Changing a minibinder against a mycobacterial haemophore domain

Target, the haem-binding domain of a Mycobacterium haemophore protein: MAAADVPADEPEPAPASQPNCTAADLAQVSSGVAAATSAYLFTHPDVNDYFTSLKGQPRSDMRDQLKQYMDANPQTHADLEGIRQPLTDFQNRCR

Starting binder, 90 residues: SEEAERAFFQTIQKIIMAVMDGDDDLEEILDEAGEEFDPEVVDFLYFVAEAVENFFFNLPGSDPESVKKFFKNLAKKIDDMKEKRGMRKQ

Predicted structure:
């Protein structure tokens, strides 16, 4: 069984151990989501200002205020959900 | 065991997702982990949650290389913990 080379152009499903479901793959997906979130915050200064105002608060306070903000700002909530879809896709693929 | 490693990795994924979501699910995830995993693993899961949360809320000042380095280092720590849990019986 020759396993040294990756097939050229065709994507293939990974085997049971799934090389696309490693900790490094999770890191790559998470990095991409974080970068997209950063770009979103840069282009939405009011959201960025809100996130910046949370810095230094206890974790439970940050989560409560963030949830309250997202409930009050449903478009922002939907936008951020869309941005993290690749992580949702990773979870579904790598169960 | 492989089931335990899979459950561990799935829990890590849930933690990262919950932190980025800003959702109350994180507390429930960590509570369930406390029932499933031994204390050393649970302490690591709390560490991951805190580290990712702190990094994410400092994101507006982060450059792309810092983002990649953070998650690359986290992936290494995840793999190190998996080796501890994956130690097979003699």
């Amino acid at each position: 069984m020759a396993a040294a080379d990756v097939p050229a152009d065709e994507p293939e499903p990974a085997p049971a151990s799934q090389p696309n479901c490693t900790a490094a793959d999770l890191a790559q997906v998470s990095s991409g989501v974080a970068a997209a979130t950063s770009a979103y915050l840069f282009t939405h200064p009011d959201v960025n200002d809100y996130f910046t105002s949370l810095k230094g608060q206890p974790r439970s306070d940050m989560r409560d205020q963030l949830k309250q903000y997202m409930d009050a700002n449903p478009q922002t909530h939907a936008d951020l959900e869309g941005i993290r879809q690749p992580l949702t896709d990773f979870q579904n693929r790598c169960r | 065991s492989e089931e335990a490693e899979r459950a561990f990795f799935q829990t890590i994924q849930k933690i990262i997702m919950a932190v980025m979501d800003g959702d109350d699910d994180l507390e429930e995830i960590l509570d369930e982990a406390g029932e499933e995993f031994d204390p050393e693993v649970v302490d690591f899961l709390y560490f991951v949650a805190e580290a990712v949360e702190n990094f994410f809320f400092n994101l507006p000042g982060s450059d792309p290389e810092s983002v990649k380095k953070f998650f690359k280092n986290l992936a290494k720590k995840i793999d190190d913990m998996k080796e501890k849990r994956g130690m097979r019986k003699q």

The site is mostly helical. Small target residues, including Ala23, Ala27, Ser31 and Ala34, lie alongside hydrophobic Leu26, Leu87 and Phe90, with Arg59, Arg63 and Arg84 supplying positive charge. All structures and outcomes here are computed, not measured. Each candidate is compared with its parent, the best design so far. Changed residues belong to the binder, and the residues they touch to the target.

1. Glutamate goes in place of Asp24, which grazes Arg63, and proline in place of Leu30, which grazes Arg59. Predicted binding drops sharply. No reliable complex emerges. Proline may disrupt the binder's second helix, though neither change is tested alone.

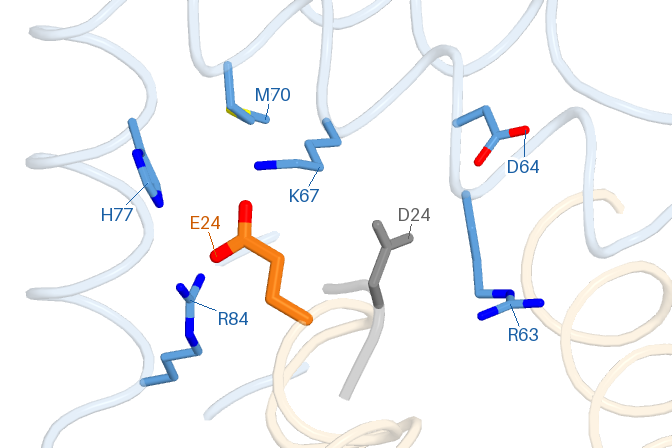
Glutamate in place of Asp24, overlaid on the parent's pose near Arg63 and Arg84, with the old side chain gray, the new orange and target residues blue. These views use one predicted model apiece and draw its polar contacts as dashes; only those that persist from model to model count as bonds in the text.

2. Aspartate goes in place of Met20, which rests against Val33. According to the prediction, this candidate binds far worse than the parent. Its placement is uncertain, probably because burying a charge against valine is costly.

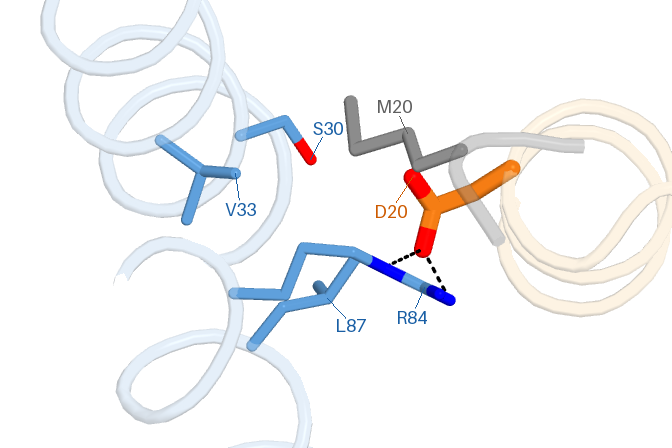
Aspartate in place of Met20, with target Val33 and Leu87.

3. Valine goes in place of Phe71, which covers Ala27, Ser30, Ser31 and Ala34. The change is expected to make the binder much less potent. No convincing arrangement remains; valine is probably too short to reach these small residues.

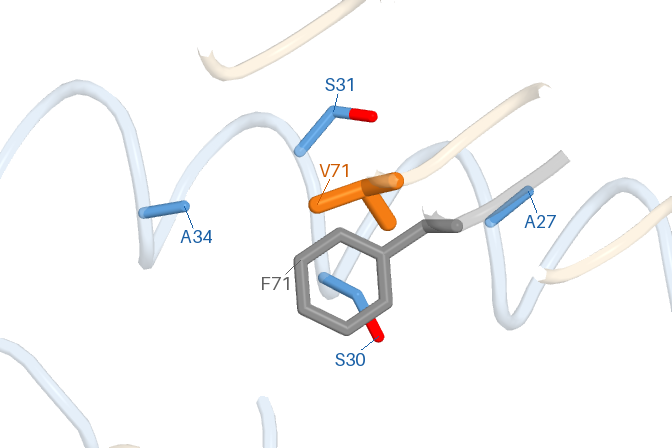
Valine in place of Phe71, with target Ala27, Ser30, Ser31 and Ala34.

4. Tyrosine goes in place of Phe9, which nestles among Cys21, Thr22, Ala23, Leu26 and Phe90. Computed binding falls steeply. The complex becomes uncertain, suggesting that this largely nonpolar pocket has little room for a hydroxyl.

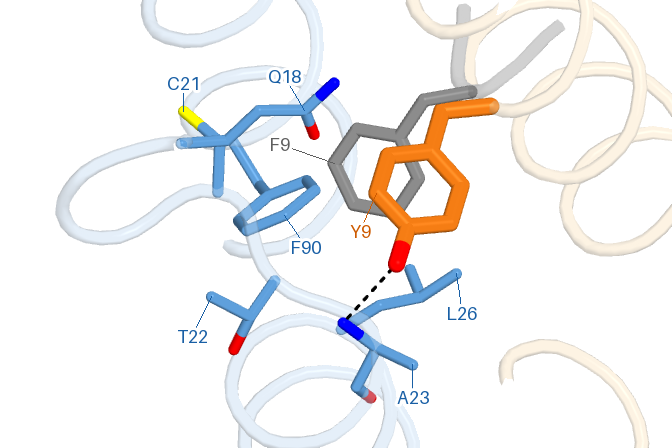
Tyrosine in place of Phe9, with target Cys21, Leu26 and Phe90.

5. Isoleucine goes in place of Asp21, which forms a salt bridge with Arg84. The prediction has this candidate binding better than the parent. Isoleucine still lies against Arg84, while binder Met20 reaches Ala34 and binder Glu27 pairs with Arg59. These gains may outweigh the lost bridge. Ile21 is carried forward.

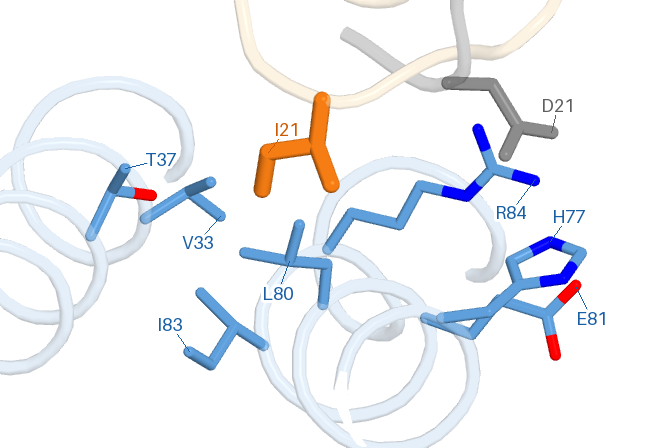
Isoleucine in place of Asp21, with target Leu80 and Arg84.

6. Histidine goes in place of Gln13, which touches Phe90, and phenylalanine in place of Leu30, which has no lasting target contact. The pair may render the binder less potent, by prediction. Histidine adds Leu26 and Gln91, and Phe30 finds no steady partner. Binder Glu27 loses its bridge to Arg59, a possible cost.

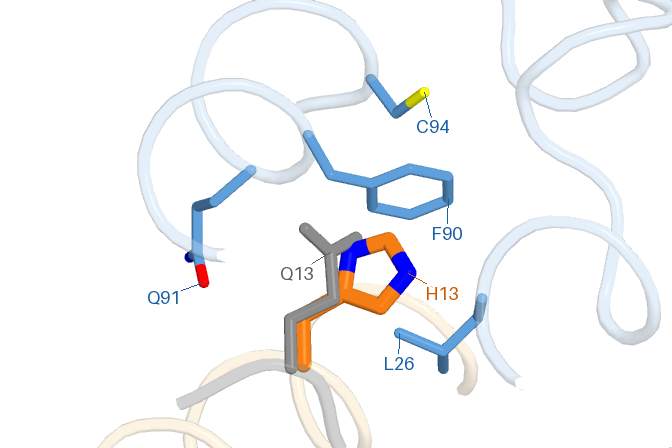
Histidine in place of Gln13, with target Leu26, Phe90 and Gln91.

7. Methionine goes in place of Gln13, next to Phe90. Predicted binding stays about level. Methionine also reaches Leu26, Gln91 and Cys94, but binder Glu27 loses the Arg59 bridge, perhaps cancelling the gain. The parent stands.

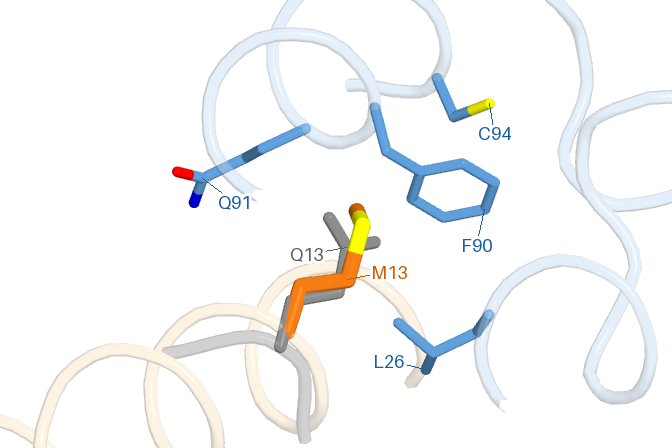
Methionine in place of Gln13, with target Leu26, Phe90 and Cys94.

8. Phenylalanine goes in place of Leu59, which touches Ala34, Thr37 and Ser38 and hydrogen-bonds to Ser38 through its backbone. As modelled, the candidate binds worse than the parent. Only the Ala34 contact survives, so the ring probably fits this spot poorly.

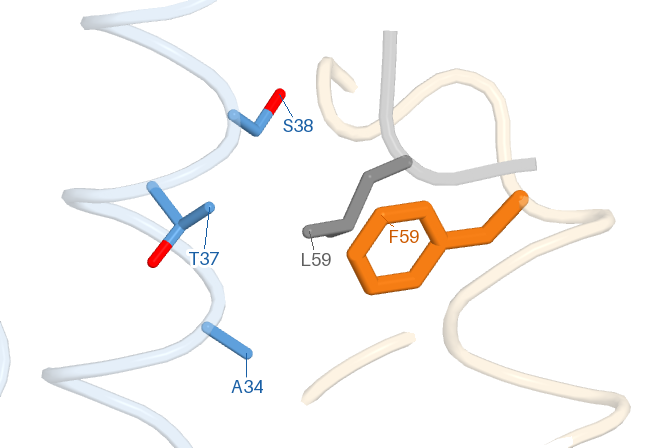
Phenylalanine in place of Leu59, with target Ala34, Thr37 and Ser38.

9. Proline goes in place of Gly22, a loop residue just brushing Arg84. This is expected to render the binder more potent. Proline settles against Leu66, Lys67 and Met70, and the nearby backbone gains hydrogen bonds to Arg63 and Arg84, although other contacts with Arg59 and Arg63 go. A stiffer loop with added nonpolar surface may explain the gain. Pro22 is kept.

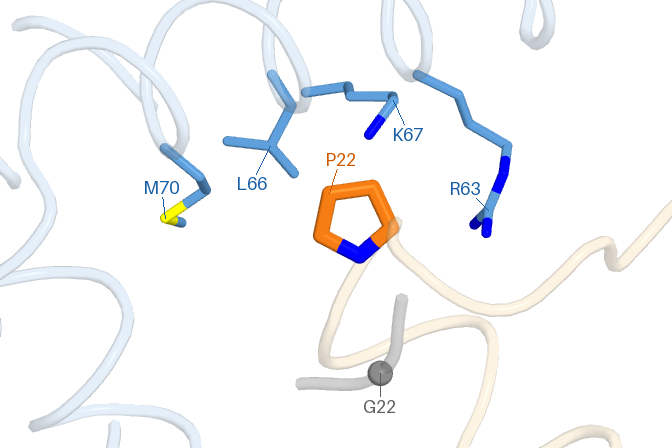
Proline in place of Gly22, with the parent overlaid on the new pose near target Leu66, Lys67 and Met70.

10. Valine goes in place of Phe9, in the pocket by Leu26 and Phe90, and arginine in place of binder Leu26, which touches Arg63. Modelled binding plunges. No dependable complex forms. An underfilled pocket or repulsion between arginines could be responsible.

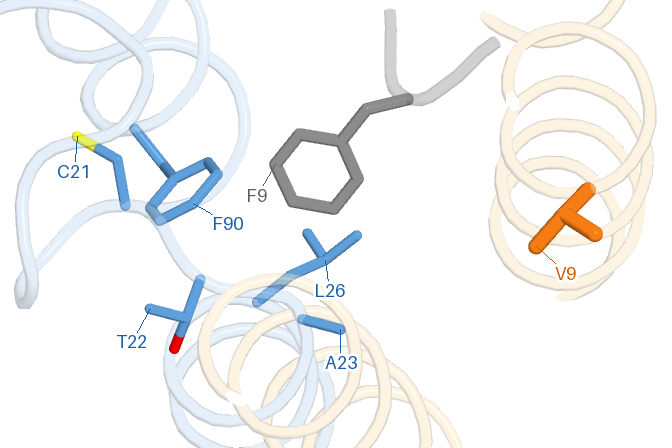
Valine in place of Phe9, overlaid on the parent's pose near target Leu26 and Phe90.

11. Histidine goes in place of Leu30 and tyrosine in place of Lys72; the old residues only skim Arg59 and Ala27, respectively. According to the prediction, binding is far worse than the parent's. The binder has no clear placement, and such marginal contacts do not explain why.

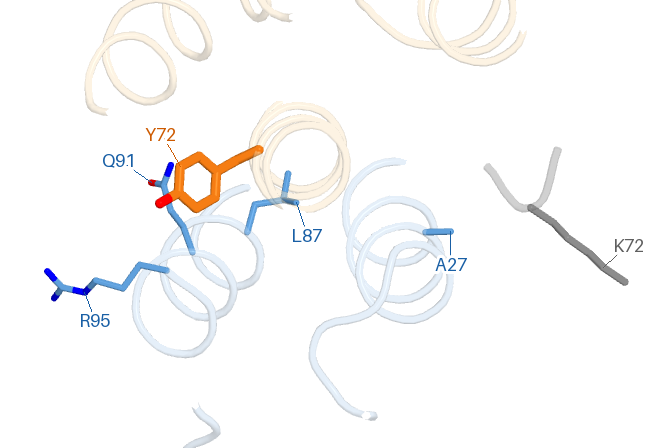
Tyrosine in place of Lys72, overlaid on the parent's pose near target Ala27.

12. Leucine goes in place of Val67, which touches Ser31 and Ala34, and tryptophan in place of Ile78, which touches Ala23. The predicted result is a much less potent binder. Leu67 trades Ser31 for Ala35 and Trp78 adds Leu26, but binder loop contacts with Lys67 and Leu41 disappear. The added bulk may shift the binder.

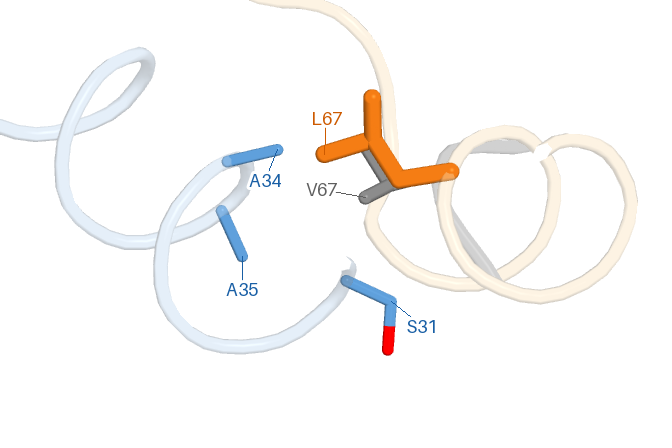
Leucine in place of Val67, with target Ser31, Ala34 and Ala35.

13. Tyrosine goes in place of Phe9, in its pocket, and serine in place of Pro60, which lies against Leu41 and Asn48. Predicted binding drops. Tyr9 keeps only Ala23, while Ser60 hydrogen-bonds to Asn48 but leaves Leu41. Both losses of packing may contribute.

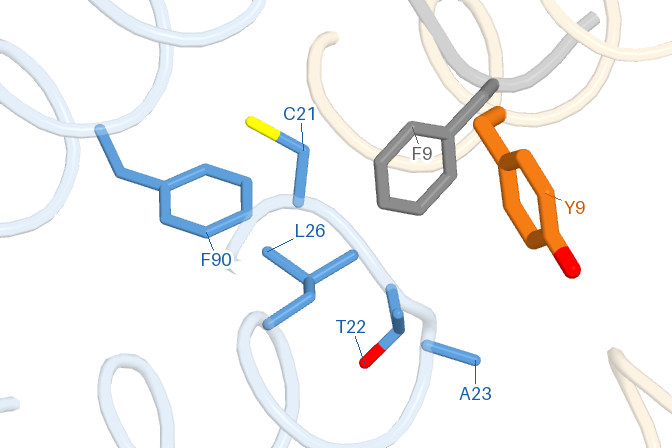
Tyrosine in place of Phe9, with target Ala23, Leu26 and Phe90.

14. Asparagine goes in place of Ile21, which touches Leu80 and Arg84, and tryptophan in place of Phe71, which spans Ala27 to Ala34. The candidate is computed to bind better than the parent. Asn21 hydrogen-bonds to Arg84, and Trp71 covers Ala27, Ser30 and Ser31. The binder regains contacts with Arg59 but loses some with Arg84. Either the polar partner or the broader ring could help, and both are kept.

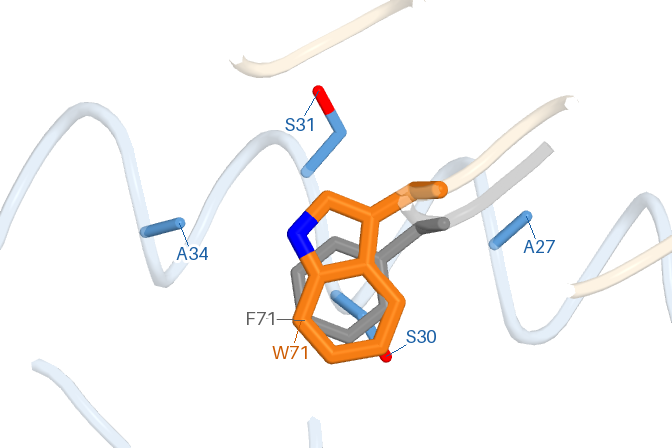
Tryptophan in place of Phe71, with target Ala27, Ser30 and Ser31.

15. Phenylalanine goes in place of Met20, which touches Leu87 and bonds to Arg84 through its backbone. Tyrosine goes in place of Asp23, which hydrogen-bonds to His77 near the like-charged Glu81. The pair is expected to leave potency about equal. Phe20 adds Val33 and Ala34, and Tyr23 meets Lys67, Met70, Asp71 and His77. Why these additions bring no gain is unclear, and neither is retained.

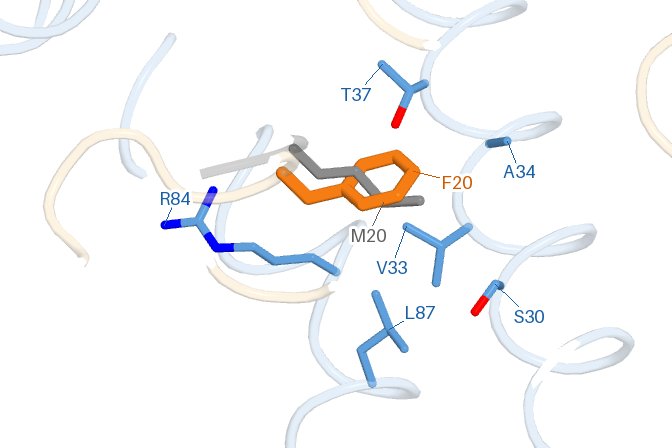
Phenylalanine in place of Met20, with target Val33, Ala34 and Leu87.

16. Methionine goes in place of Phe9, in its pocket, and phenylalanine in place of Met20, beside Leu87 and Arg84. Computed binding declines. Phe20 reaches Val33, Ala34 and Thr37 without the Arg84 bond, and Met9 holds only Ala23. The vacated pocket is a plausible cause.

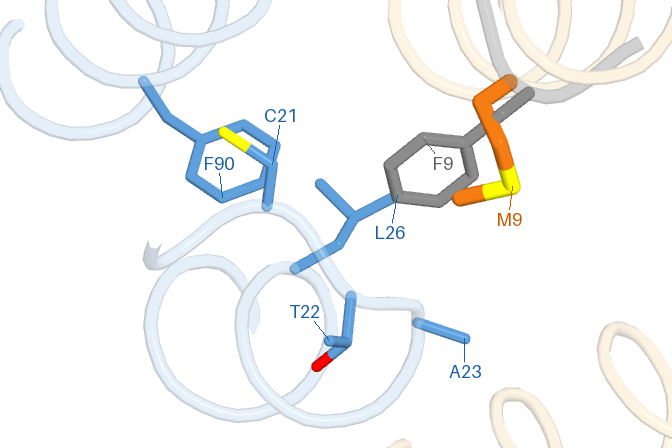
Methionine in place of Phe9, with target Ala23, Leu26 and Phe90.

17. Tyrosine goes in place of the pocket residue Phe9, and glutamate in place of Gln13, which touches Phe90 and hydrogen-bonds to the Cys94 backbone. In the prediction, the candidate binds far worse than the parent. Tyr9 again keeps only Ala23. Glu13 loses the hydrogen bond and brings a charge against Leu26 and Phe90, possibly compounding the damage.

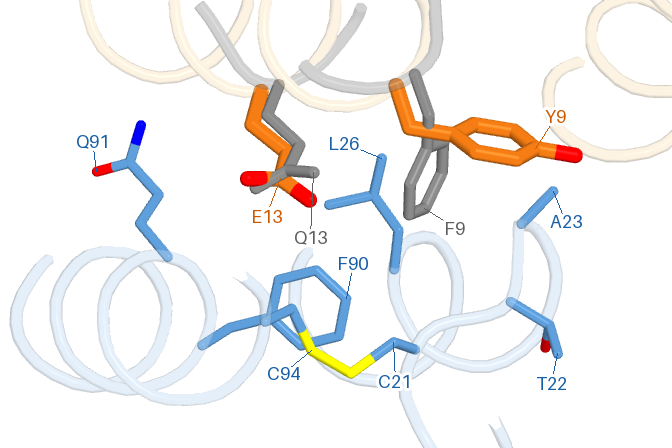
Glutamate in place of Gln13 and tyrosine in place of Phe9, with target Leu26, Phe90 and Cys94.

18. Phenylalanine goes in place of Met20, beside Leu87 and Arg84, and histidine in place of Phe55, which rests on Ala34. Together they are predicted to render the binder more potent. Phe20 covers Val33 and Ala34 and keeps the backbone bond to Arg84, while His55 draws back from Ala34. Binder Gly61 and Ser62 gain backbone hydrogen bonds to Ser38. Histidine may make room for the new ring, though neither change is isolated. Both are kept.

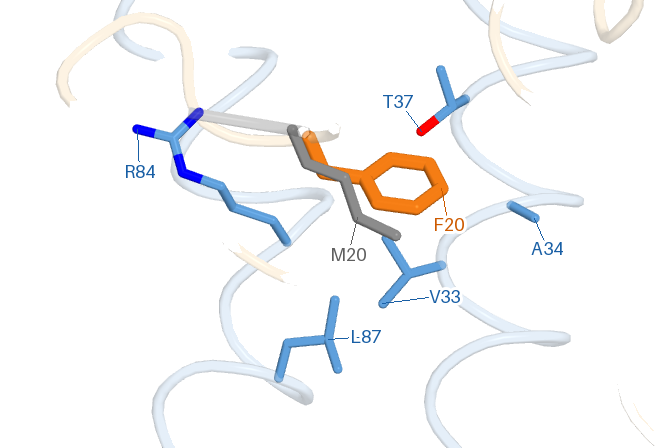
Phenylalanine in place of Met20, with target Val33, Ala34 and Arg84.

19. Isoleucine goes in place of Gln13, which touches Leu26 and Phe90. Predicted binding drops. Isoleucine keeps both contacts and adds Gln91, while binder Asp23 again approaches Glu81. The contacts offer no clear explanation.

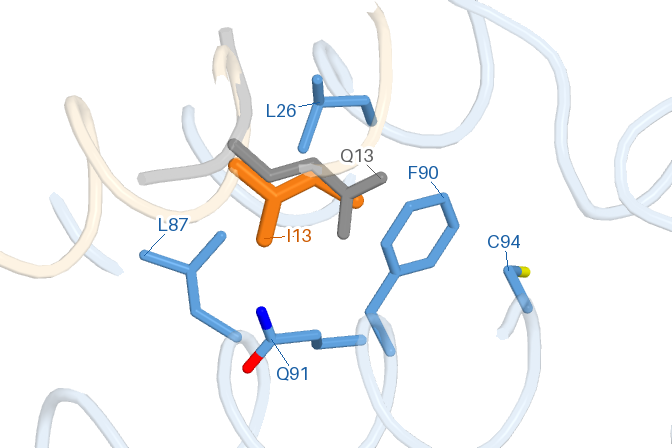
Isoleucine in place of Gln13, with target Leu26, Phe90 and Gln91.

The best design is candidate 18, carrying Phe20, Asn21, Pro22, His55 and Trp71. It is predicted to bind far better than the starting binder, with a confidently modelled interface.

Final sequence: SEEAERAFFQTIQKIIMAVFNPDDDLEEILDEAGEEFDPEVVDFLYFVAEAVENHFFNLPGSDPESVKKFWKNLAKKIDDMKEKRGMRKQ

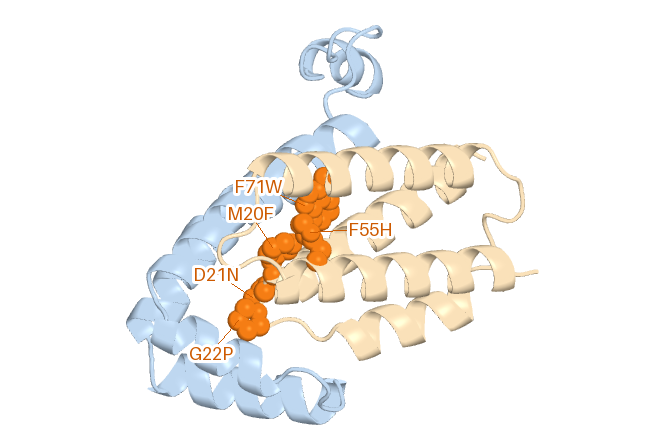
The final complex, with the target pale blue, the binder pale orange and side chains that differ from the start as orange spheres.

The predictions favor phenylalanine at binder position 9, filling the pocket by target Leu26 and Phe90, and a large aromatic at 71 over target Ala27, Ser30 and Ser31. Binder position 20 suits a hydrophobe near target Val33, with phenylalanine bringing a gain only alongside His55. In the adjoining loop they favor proline at 22 against target Leu66 and Met70, and a neutral residue at 21 beside target Arg84. Binder Leu59 and Pro60 are worth retaining along target Ala34 to Leu41, and nothing tried improves on Gln13.

They argue against tyrosine at binder position 9, aspartate at 20, valine at 71 and phenylalanine at 59. Replacing Leu30, or enlarging 67 and 78 together, also looks unfavorable, though only from combined changes. Extra contacts alone do not reliably improve predicted binding.